# A nanobody against a KfrB domain-containing protein

The target was a KfrB domain-containing protein from Burkholderiales, possibly a single domain of it: MDRWTENEFQRVARTTRISTRTLDACKDVLVDGMSNMAAAAKHKMFAPQISRAVTTLREKQAEQMKFASIRKESDEMMQYIASEVARHLFGQEFETTLAQPGCSYEGPVVVQSKGYLVQKVGRGGVLHNVAAFDNLPQLQQTLRIDYDAKGNLTGIAQVNPQEKSAKDLGR

The starting binder was a 115-residue nanobody: QVQLVESGGGLVQAGGSLRLSCAASGFTDSNYLMAWYRQAPGKEREWVAAIRVDNGETKYADSVKGRFTISRDNAKNTVYLQMNSLKPEDTAVYYCYVLNLREYWGQGTQVTVSA

Structure prediction before any mutation:
Amino acid sequence: MDRWTENEFQRVARTTRISTRTLDACKDVLVDGMSNMAAAAKHKMFAPQISRAVTTLREKQAEQMKFASIRKESDEMMQYIASEVARHLFGQEFETTLAQPGCSYEGPVVVQSKGYLVQKVGRGGVLHNVAAFDNLPQLQQTLRIDYDAKGNLTGIAQVNPQEKSAKDLGR
Amino acid sequence: QVQLVESGGGLVQAGGSLRLSCAASGFTDSNYLMAWYRQAPGKEREWVAAIRVDNGETKYADSVKGRFTISRDNAKNTVYLQMNSLKPEDTAVYYCYVLNLREYWGQGTQVTVSA
Repeated sequence: MDRWTENEFQRVARTTRISTRTLDACKDVLVDGMSNMAAAAKHKMFAPQISRAVTTLREKQAEQMKFASIRKESDEMMQYIASEVARHLFGQEFETTLAQPGCSYEGPVVVQSKGYLVQKVGRGGVLHNVAAFDNLPQLQQTLRIDYDAKGNLTGIAQVNPQEKSAKDLGR
Repeated sequence: QVQLVESGGGLVQAGGSLRLSCAASGFTDSNYLMAWYRQAPGKEREWVAAIRVDNGETKYADSVKGRFTISRDNAKNTVYLQMNSLKPEDTAVYYCYVLNLREYWGQGTQVTVSA
């Protein structure tokens, strides 16, 4: 499919230095499916000017898609790295899961890495994206961390690490 | 205390090879993960390869699979990145990364791949 959405067009266009007038013509081509010649006539421009601008926009779109894929791969690796250090610390059966919307977690911070921290919760671990925090928790702090239904951090509080969670640590 | 010393960067033509080294010292145990990251001008720092210290398992970013090999000398606490079939897009500052309970970064070594 060669047609773009309006949102996709705007996301790509704002990363270029193409004039608003030329962008209006490019939008007719990329979003609305108009030919280069028809867009040139409509906007009183030369078709090669529009063709070059459309080519620039398509190149930028491809670049953005490549970078999005790299970011996703990098994020997955940051989760893996944090999880593997936790398994090294607590044994190969130690399971980690991503923090979920609408959930609350209580336990010590046991790993701090690029992108993620691991909180020990009971016999397993919870991966927290570090971007959710204004101030990163320190290692070995025992915390209660709360997320709302949309996945936003809504609460973080230090907890007394002693006997409060003896039931949770055991079971 | 913990120190990471990278070496092996330089200028190389496309299709060529380089071997990066990172000597890690000041660690009191062996339960950590070692990795390489890279950062090209104007880009975000991205992960390249990782190796588990305890069992030697490795992982690679898709962009380098089949061309780069991460390895470790257990006796020397040194990690290596063998980079083959280098491309201009591999041009970046390469950073050694070590994760124990917390992360440690090297100073970086420049790799430049000319067309």

The site on the target combined a helical face, bearing Met77, Tyr80, Ile81, Glu84, Val85, His88 and Leu89, with a neighbouring strand and loop running from Val110 to Lys114. The binder's CDR1 and CDR2 loops addressed the helix, while CDR3 reached both helix and strand. Numbering is sequential along each chain and follows no antibody scheme.

All structures and effects on binding here were computed, and are at best reasonable guesses rather than measurements. Each step edited the reference, the best design up to that point, and was compared with it.

## The strand edge and the helix face

For step 1, Y97L+L99Q, the predicted outcome was essentially unchanged affinity. In CDR3, Leu97 gave up the tyrosine's hydrogen bond to the backbone of target Lys114. Gln99 kept the leucine's packing on target Ile81, Val85 and Ser113 and added a hydrogen bond to the Gln112 backbone, perhaps offsetting this and contacts lost elsewhere. The starting design remained the reference.

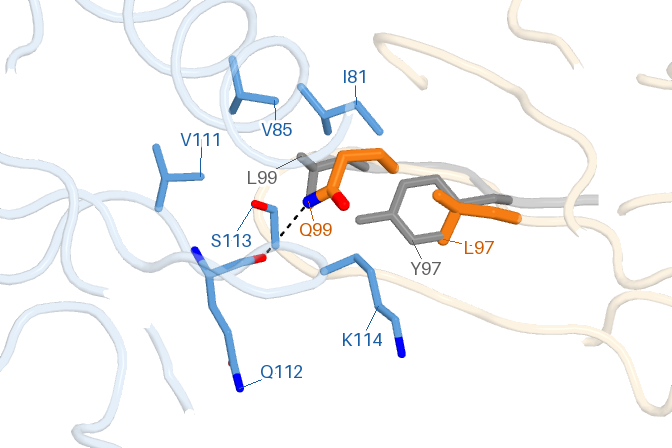
Y97L+L99Q near target Ile81, Val85, Gln112 and Lys114, with old side chains gray, new ones orange and target residues blue. Dashes in these pictures mark polar contacts in a single prediction; a bond that most other predictions lack is treated as absent in the text.

Step 2 introduced K59R+R102G, and modelled binding worsened. Lys59 of CDR2 had rested on target Met77 and Tyr80, whereas Arg102 of CDR3 had only grazed Gln112 and Leu139. The variant could not be placed reliably, so neither the bulkier arginine nor the flexible glycine could be singled out.

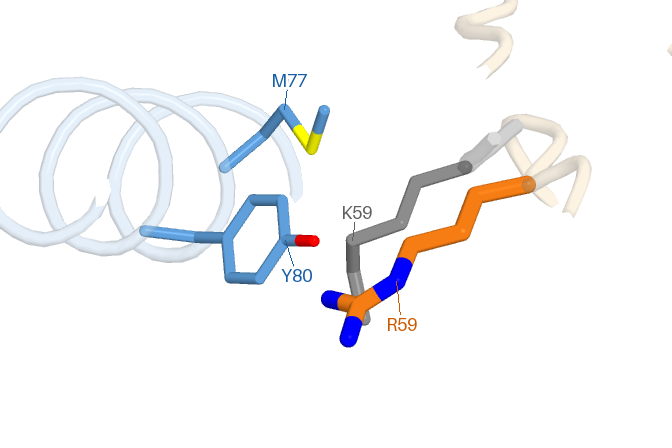
K59R beside target Met77 and Tyr80.

With Y32E in step 3, the binder was expected to underperform the reference. Tyr32 of CDR1 had hardly met target His88. The glutamate hydrogen-bonded to that histidine and packed on it and Val85, but approached the like charge of target Glu84, while binder Asp54 lost its hold on His88. Repulsion and the displaced contact plausibly outweighed the gains.

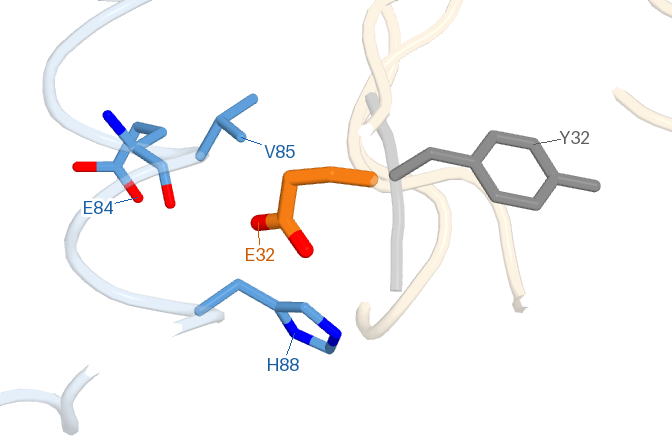
Y32E near target Glu84, Val85 and His88.

For step 4, L33E+D54Y+N100M+L101W, the prediction was a loss of affinity. Glu33 placed a charge against nonpolar target Ile81, and Tyr54 lost the aspartate's hydrogen bond to His88. Met100 stayed peripheral. Trp101 retained the backbone pairing with target Gln112 but traded Leu89 for Leu139. Several of these changes could have been costly.

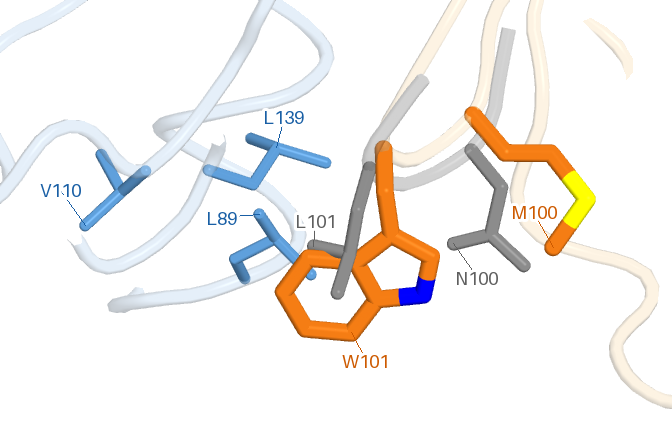
L101W+N100M near target Leu89, Val110 and Leu139.

Step 5 brought Y97K+E103Y, and computed binding worsened sharply, with no dependable pose. Both original CDR3 side chains had hydrogen-bonded to the backbone of target Lys114. Adding a positive charge and removing a negative one beside that lysine may have been unfavourable.

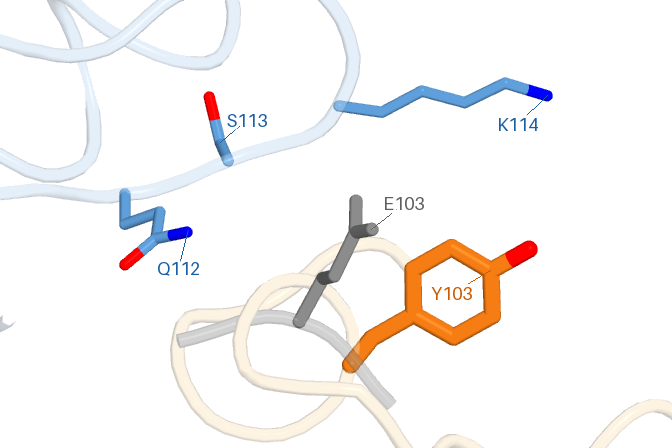
E103Y beside target Gln112, Ser113 and Lys114.

## Around target Glu84 and Lys114

Carrying R52S in step 6, the binder was predicted to outbind the reference. Arg52 of CDR2 had formed a salt bridge with target Glu84, which the serine scarcely reached, while binder Leu99 gained packing on target Val111. Removing the bulky arginine may have let the binder settle better, though the contacts did not establish this. The variant became the reference.

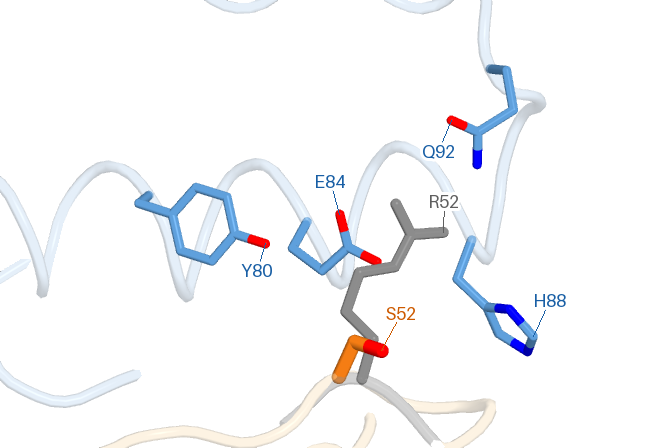
R52S near target Tyr80, Glu84 and His88.

For step 7, S52R+K59V+N100V+E103Y, the predicted outcome was a large loss of affinity. The edits undid the previous gain, shortened the side chain lying on target Met77 and Tyr80, altered peripheral position 100 and again replaced the glutamate at the strand edge. No credible pose emerged to separate their effects.

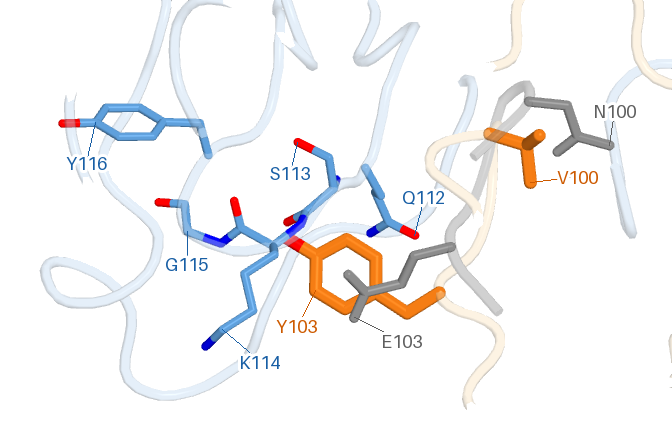
E103Y+N100V, laid onto the earlier pose, near target Gln112, Ser113 and Lys114.

Step 8 tested R102D, and modelled binding weakened. Binder Arg102 had by now packed on target Leu139, but the short aspartate found no lasting partner. The binder shifted, gaining some helix contacts while losing those of its Leu33, Tyr37 and Lys59 with target Ile81, Lys114 and Met77, respectively. The arginine apparently helped to set the pose.

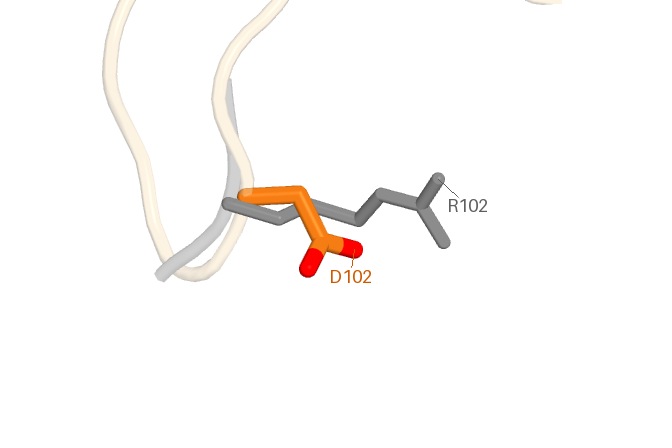
R102D, with the old binder laid onto the new pose and no target residue close enough to draw.

With Y97E in step 9, the binder was expected to fall far behind the reference. Glu97 formed a salt bridge with target Lys114, replacing the tyrosine's packing and backbone hydrogen bond. Meanwhile binder Leu99 left target Val111 and Ser113. An ion pair, whose partners must shed water to meet, was probably poor compensation for that fit.

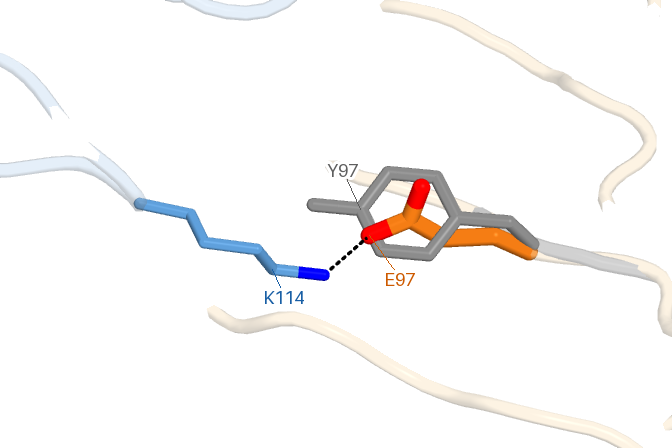
Y97E beside target Lys114, with the old binder laid onto the new pose.

## The nonpolar patches from Met77 to Leu139 of the target

For step 10, L33F, the prediction was little change in affinity. The larger CDR1 side chain kept the leucine's contacts with target Ile81 and Glu84 and also reached Tyr80. There seemed to be room for a ring but no clear benefit, and Leu33 was retained.

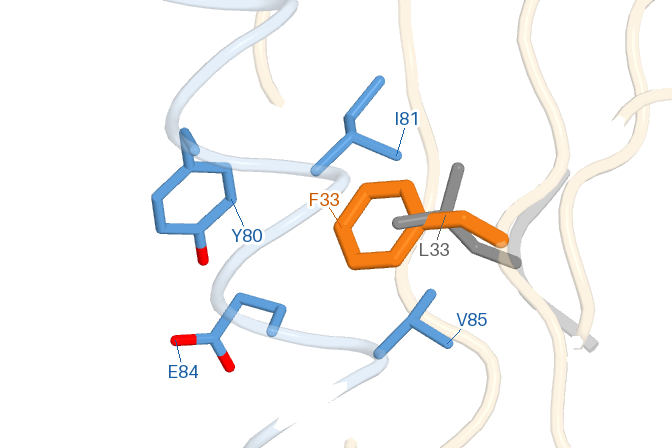
L33F against target Tyr80, Ile81, Glu84 and Val85.

Step 11 combined L33P+V53F+Y97R+L101I, and computed binding deteriorated greatly. The replaced residues had touched target Ile81, His88, Lys114 and Leu89, respectively. Proline could have distorted the binder's backbone, and arginine could have repelled target Lys114, but without a trustworthy pose these remained conjectures.

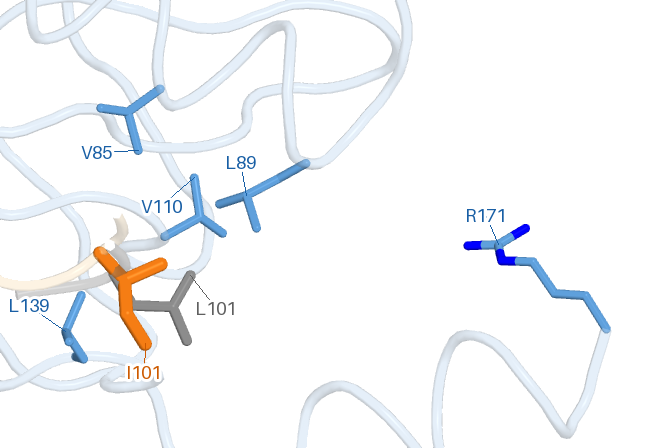
L101I near target Val85, Leu89, Val110 and Leu139.

Bearing K59S in step 12, the binder was predicted to trail the reference by a wide margin. It adopted a different pose, in which Ser59 met target His88 and Leu89, far along the helix from the lysine's partners, Met77 and Tyr80. Lysine's long hydrocarbon stem had presumably helped to hold the binder in register.

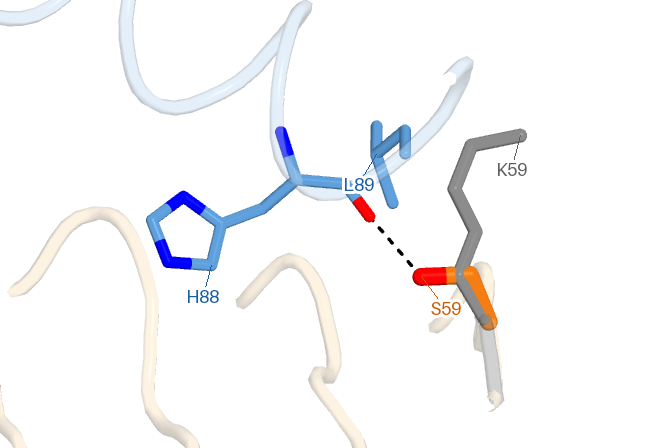
K59S beside target His88 and Leu89, with the old binder laid onto the new pose.

For step 13, L101I+R102L, the predicted outcome was a steep loss of affinity. Ile101 kept the packing on target Leu89 and the backbone pairing with Gln112, and both new side chains touched Leu139. The contacts did not explain the loss, although every replacement of binder Arg102 had now accompanied a setback.

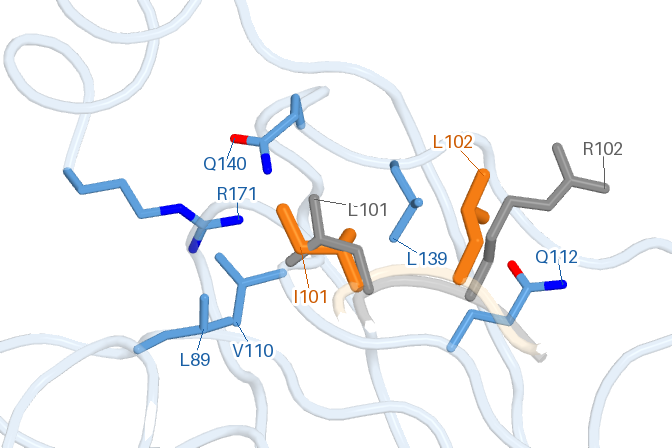
L101I+R102L near target Leu89, Gln112 and Leu139.

## The binder's loops along strand and helix

Step 14 introduced N100R+L101R, and modelled binding improved. Arg100, like the asparagine, only brushed target Val85 and Val111. Arg101 preserved the Gln112 pairing, packed on target Leu89 and Leu139, and hydrogen-bonded to the Val110 backbone. A greasy stem with a polar tip seemed suited to this spot, although neither edit was tested alone. The pair entered the reference.

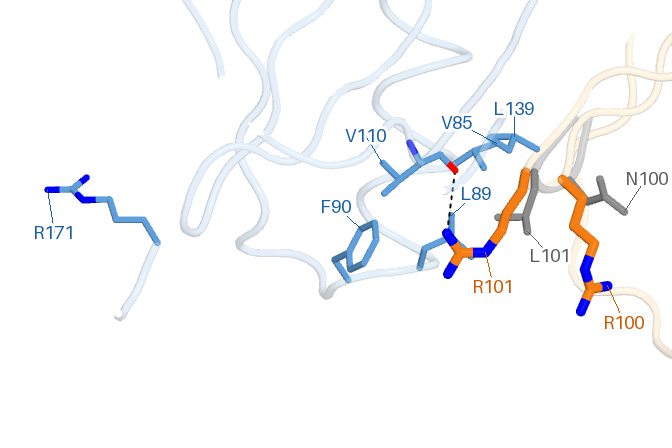
L101R+N100R near target Val85, Leu89, Val110 and Leu139.

With L33F+A50S+L99S+R101Q in step 15, the binder was expected to bind less well than the reference. Gln101 reproduced the arginine's contacts, Ser50 was marginal, and Phe33 exchanged target Ile81 for Glu84. Ser99 hydrogen-bonded to target Ser113 but abandoned the leucine's packing on Ile81, Val85 and Val111, the likeliest cost.

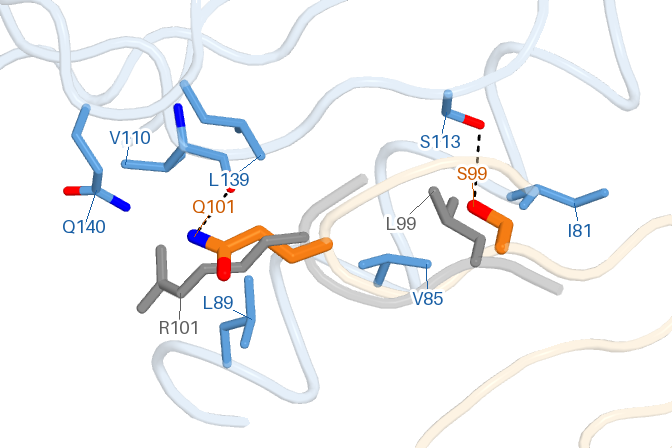
R101Q+L99S near target Ile81, Val85, Leu89, Val110 and Ser113.

For step 16, L33Q+Y97I+L99T+R100Y, the prediction was reduced affinity. Gln33 kept the leucine's partners and Tyr100 remained peripheral. Ile97 lost the hydrogen bond to target Lys114, and Thr99 no longer reached Ile81 or Val111. Since glutamine had been tolerated at position 99 in step 1, reach may have mattered more there than strict hydrophobicity.

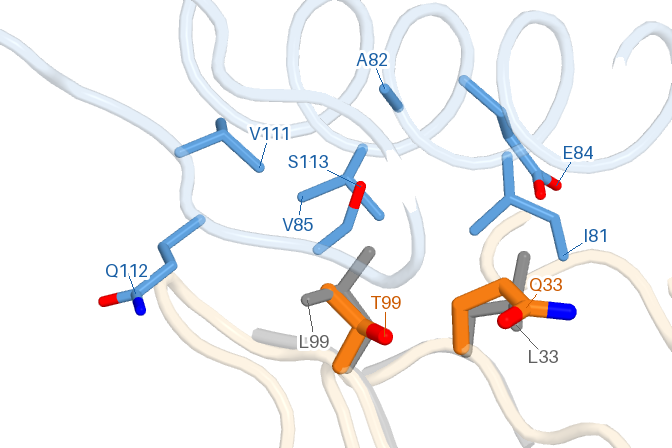
L99T+L33Q near target Ile81, Val85, Val111 and Ser113.

Step 17 tested E103D, and computed binding held. The shorter acid kept the backbone pairing with target Gln112, the packing on Ser113 and the hydrogen bond to the Lys114 backbone. Either acid appeared adequate, and Glu103 stayed in the reference.

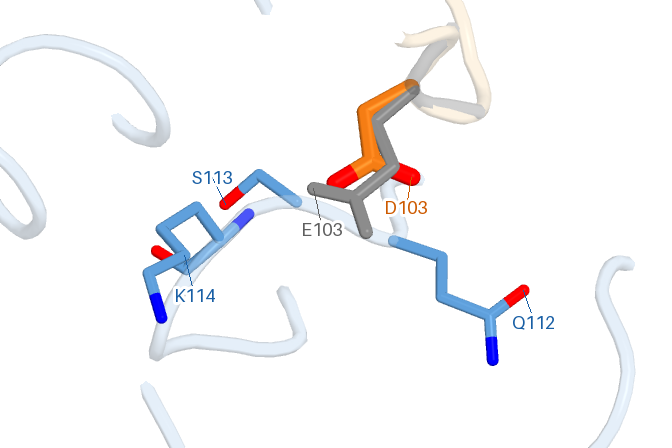
E103D beside target Gln112, Ser113 and Lys114.

Given N31S+S52K+V53Y+E57W in step 18, the binder was predicted to surpass the reference. Ser31 maintained contact with target His88, which Tyr53 relinquished. Lys52 restored a salt bridge to target Glu84 and both packed on and hydrogen-bonded to Tyr80. Trp57 also packed on Tyr80, which the glutamate had barely reached. Enclosing that ring plausibly outweighed a few contacts lost elsewhere, though no single edit could be credited. All four were kept.

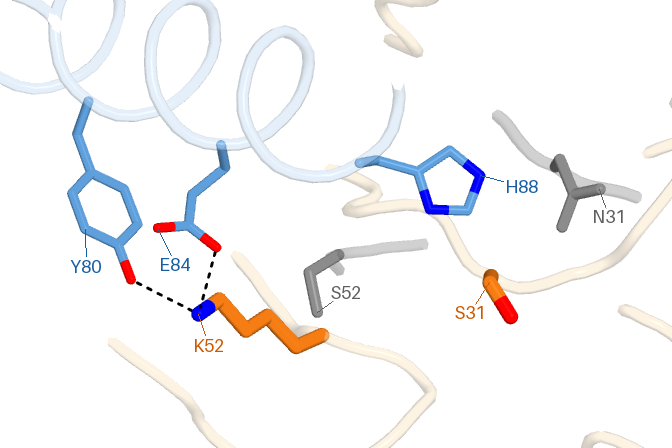
S52K+N31S near target Tyr80, Glu84 and His88.

## The assembled interface

The design from step 18 was the best overall, with a confidently modelled interface and far better predicted binding than the start. It carried N31S+R52K+V53Y+E57W+N100R+L101R: QVQLVESGGGLVQAGGSLRLSCAASGFTDSSYLMAWYRQAPGKEREWVAAIKYDNGWTKYADSVKGRFTISRDNAKNTVYLQMNSLKPEDTAVYYCYVLRRREYWGQGTQVTVSA

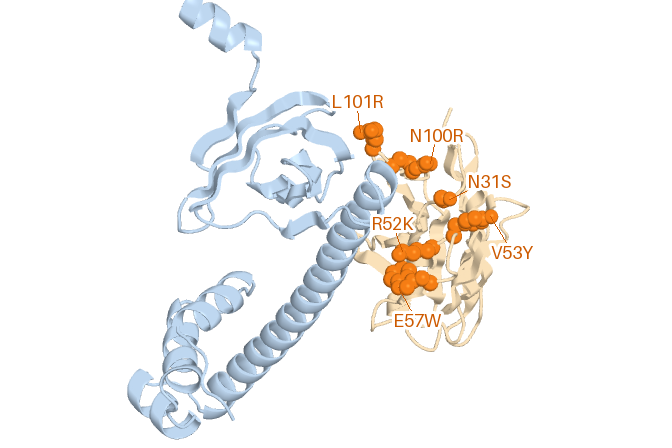
The final complex, with the target pale blue, the binder pale orange and side chains differing from the start as orange spheres.

At the target's strand, the predictions favoured a CDR3 paired to the Gln112 backbone through positions 101 and 103. They favoured a long side chain at 99, such as leucine, bridging target Ile81, Val85 and Val111, and arginine at 101, lying on Leu89 and Leu139 while bonding to the Val110 backbone. Tyr97, Arg102 and an acid at 103 were worth keeping.

Along the helix, they favoured leucine or phenylalanine at binder position 33 over target Ile81, lysine at 59 over Met77, and Lys52 together with Trp57 around Tyr80, the lysine also pairing with Glu84. The binder's framework extended this surface, with Trp47 on target Met77, Tyr37 and Trp105 on Met78, and Glu44 paired with Arg71.

The predictions disfavoured short side chains at binder positions 59 and 99, charges at 97, and an acid at 32 beside target Glu84. Designs with tyrosine at 103 or without Arg102 also fared poorly. A salt bridge alone was no assurance of better modelled binding, and seemed useful only where the surrounding packing survived.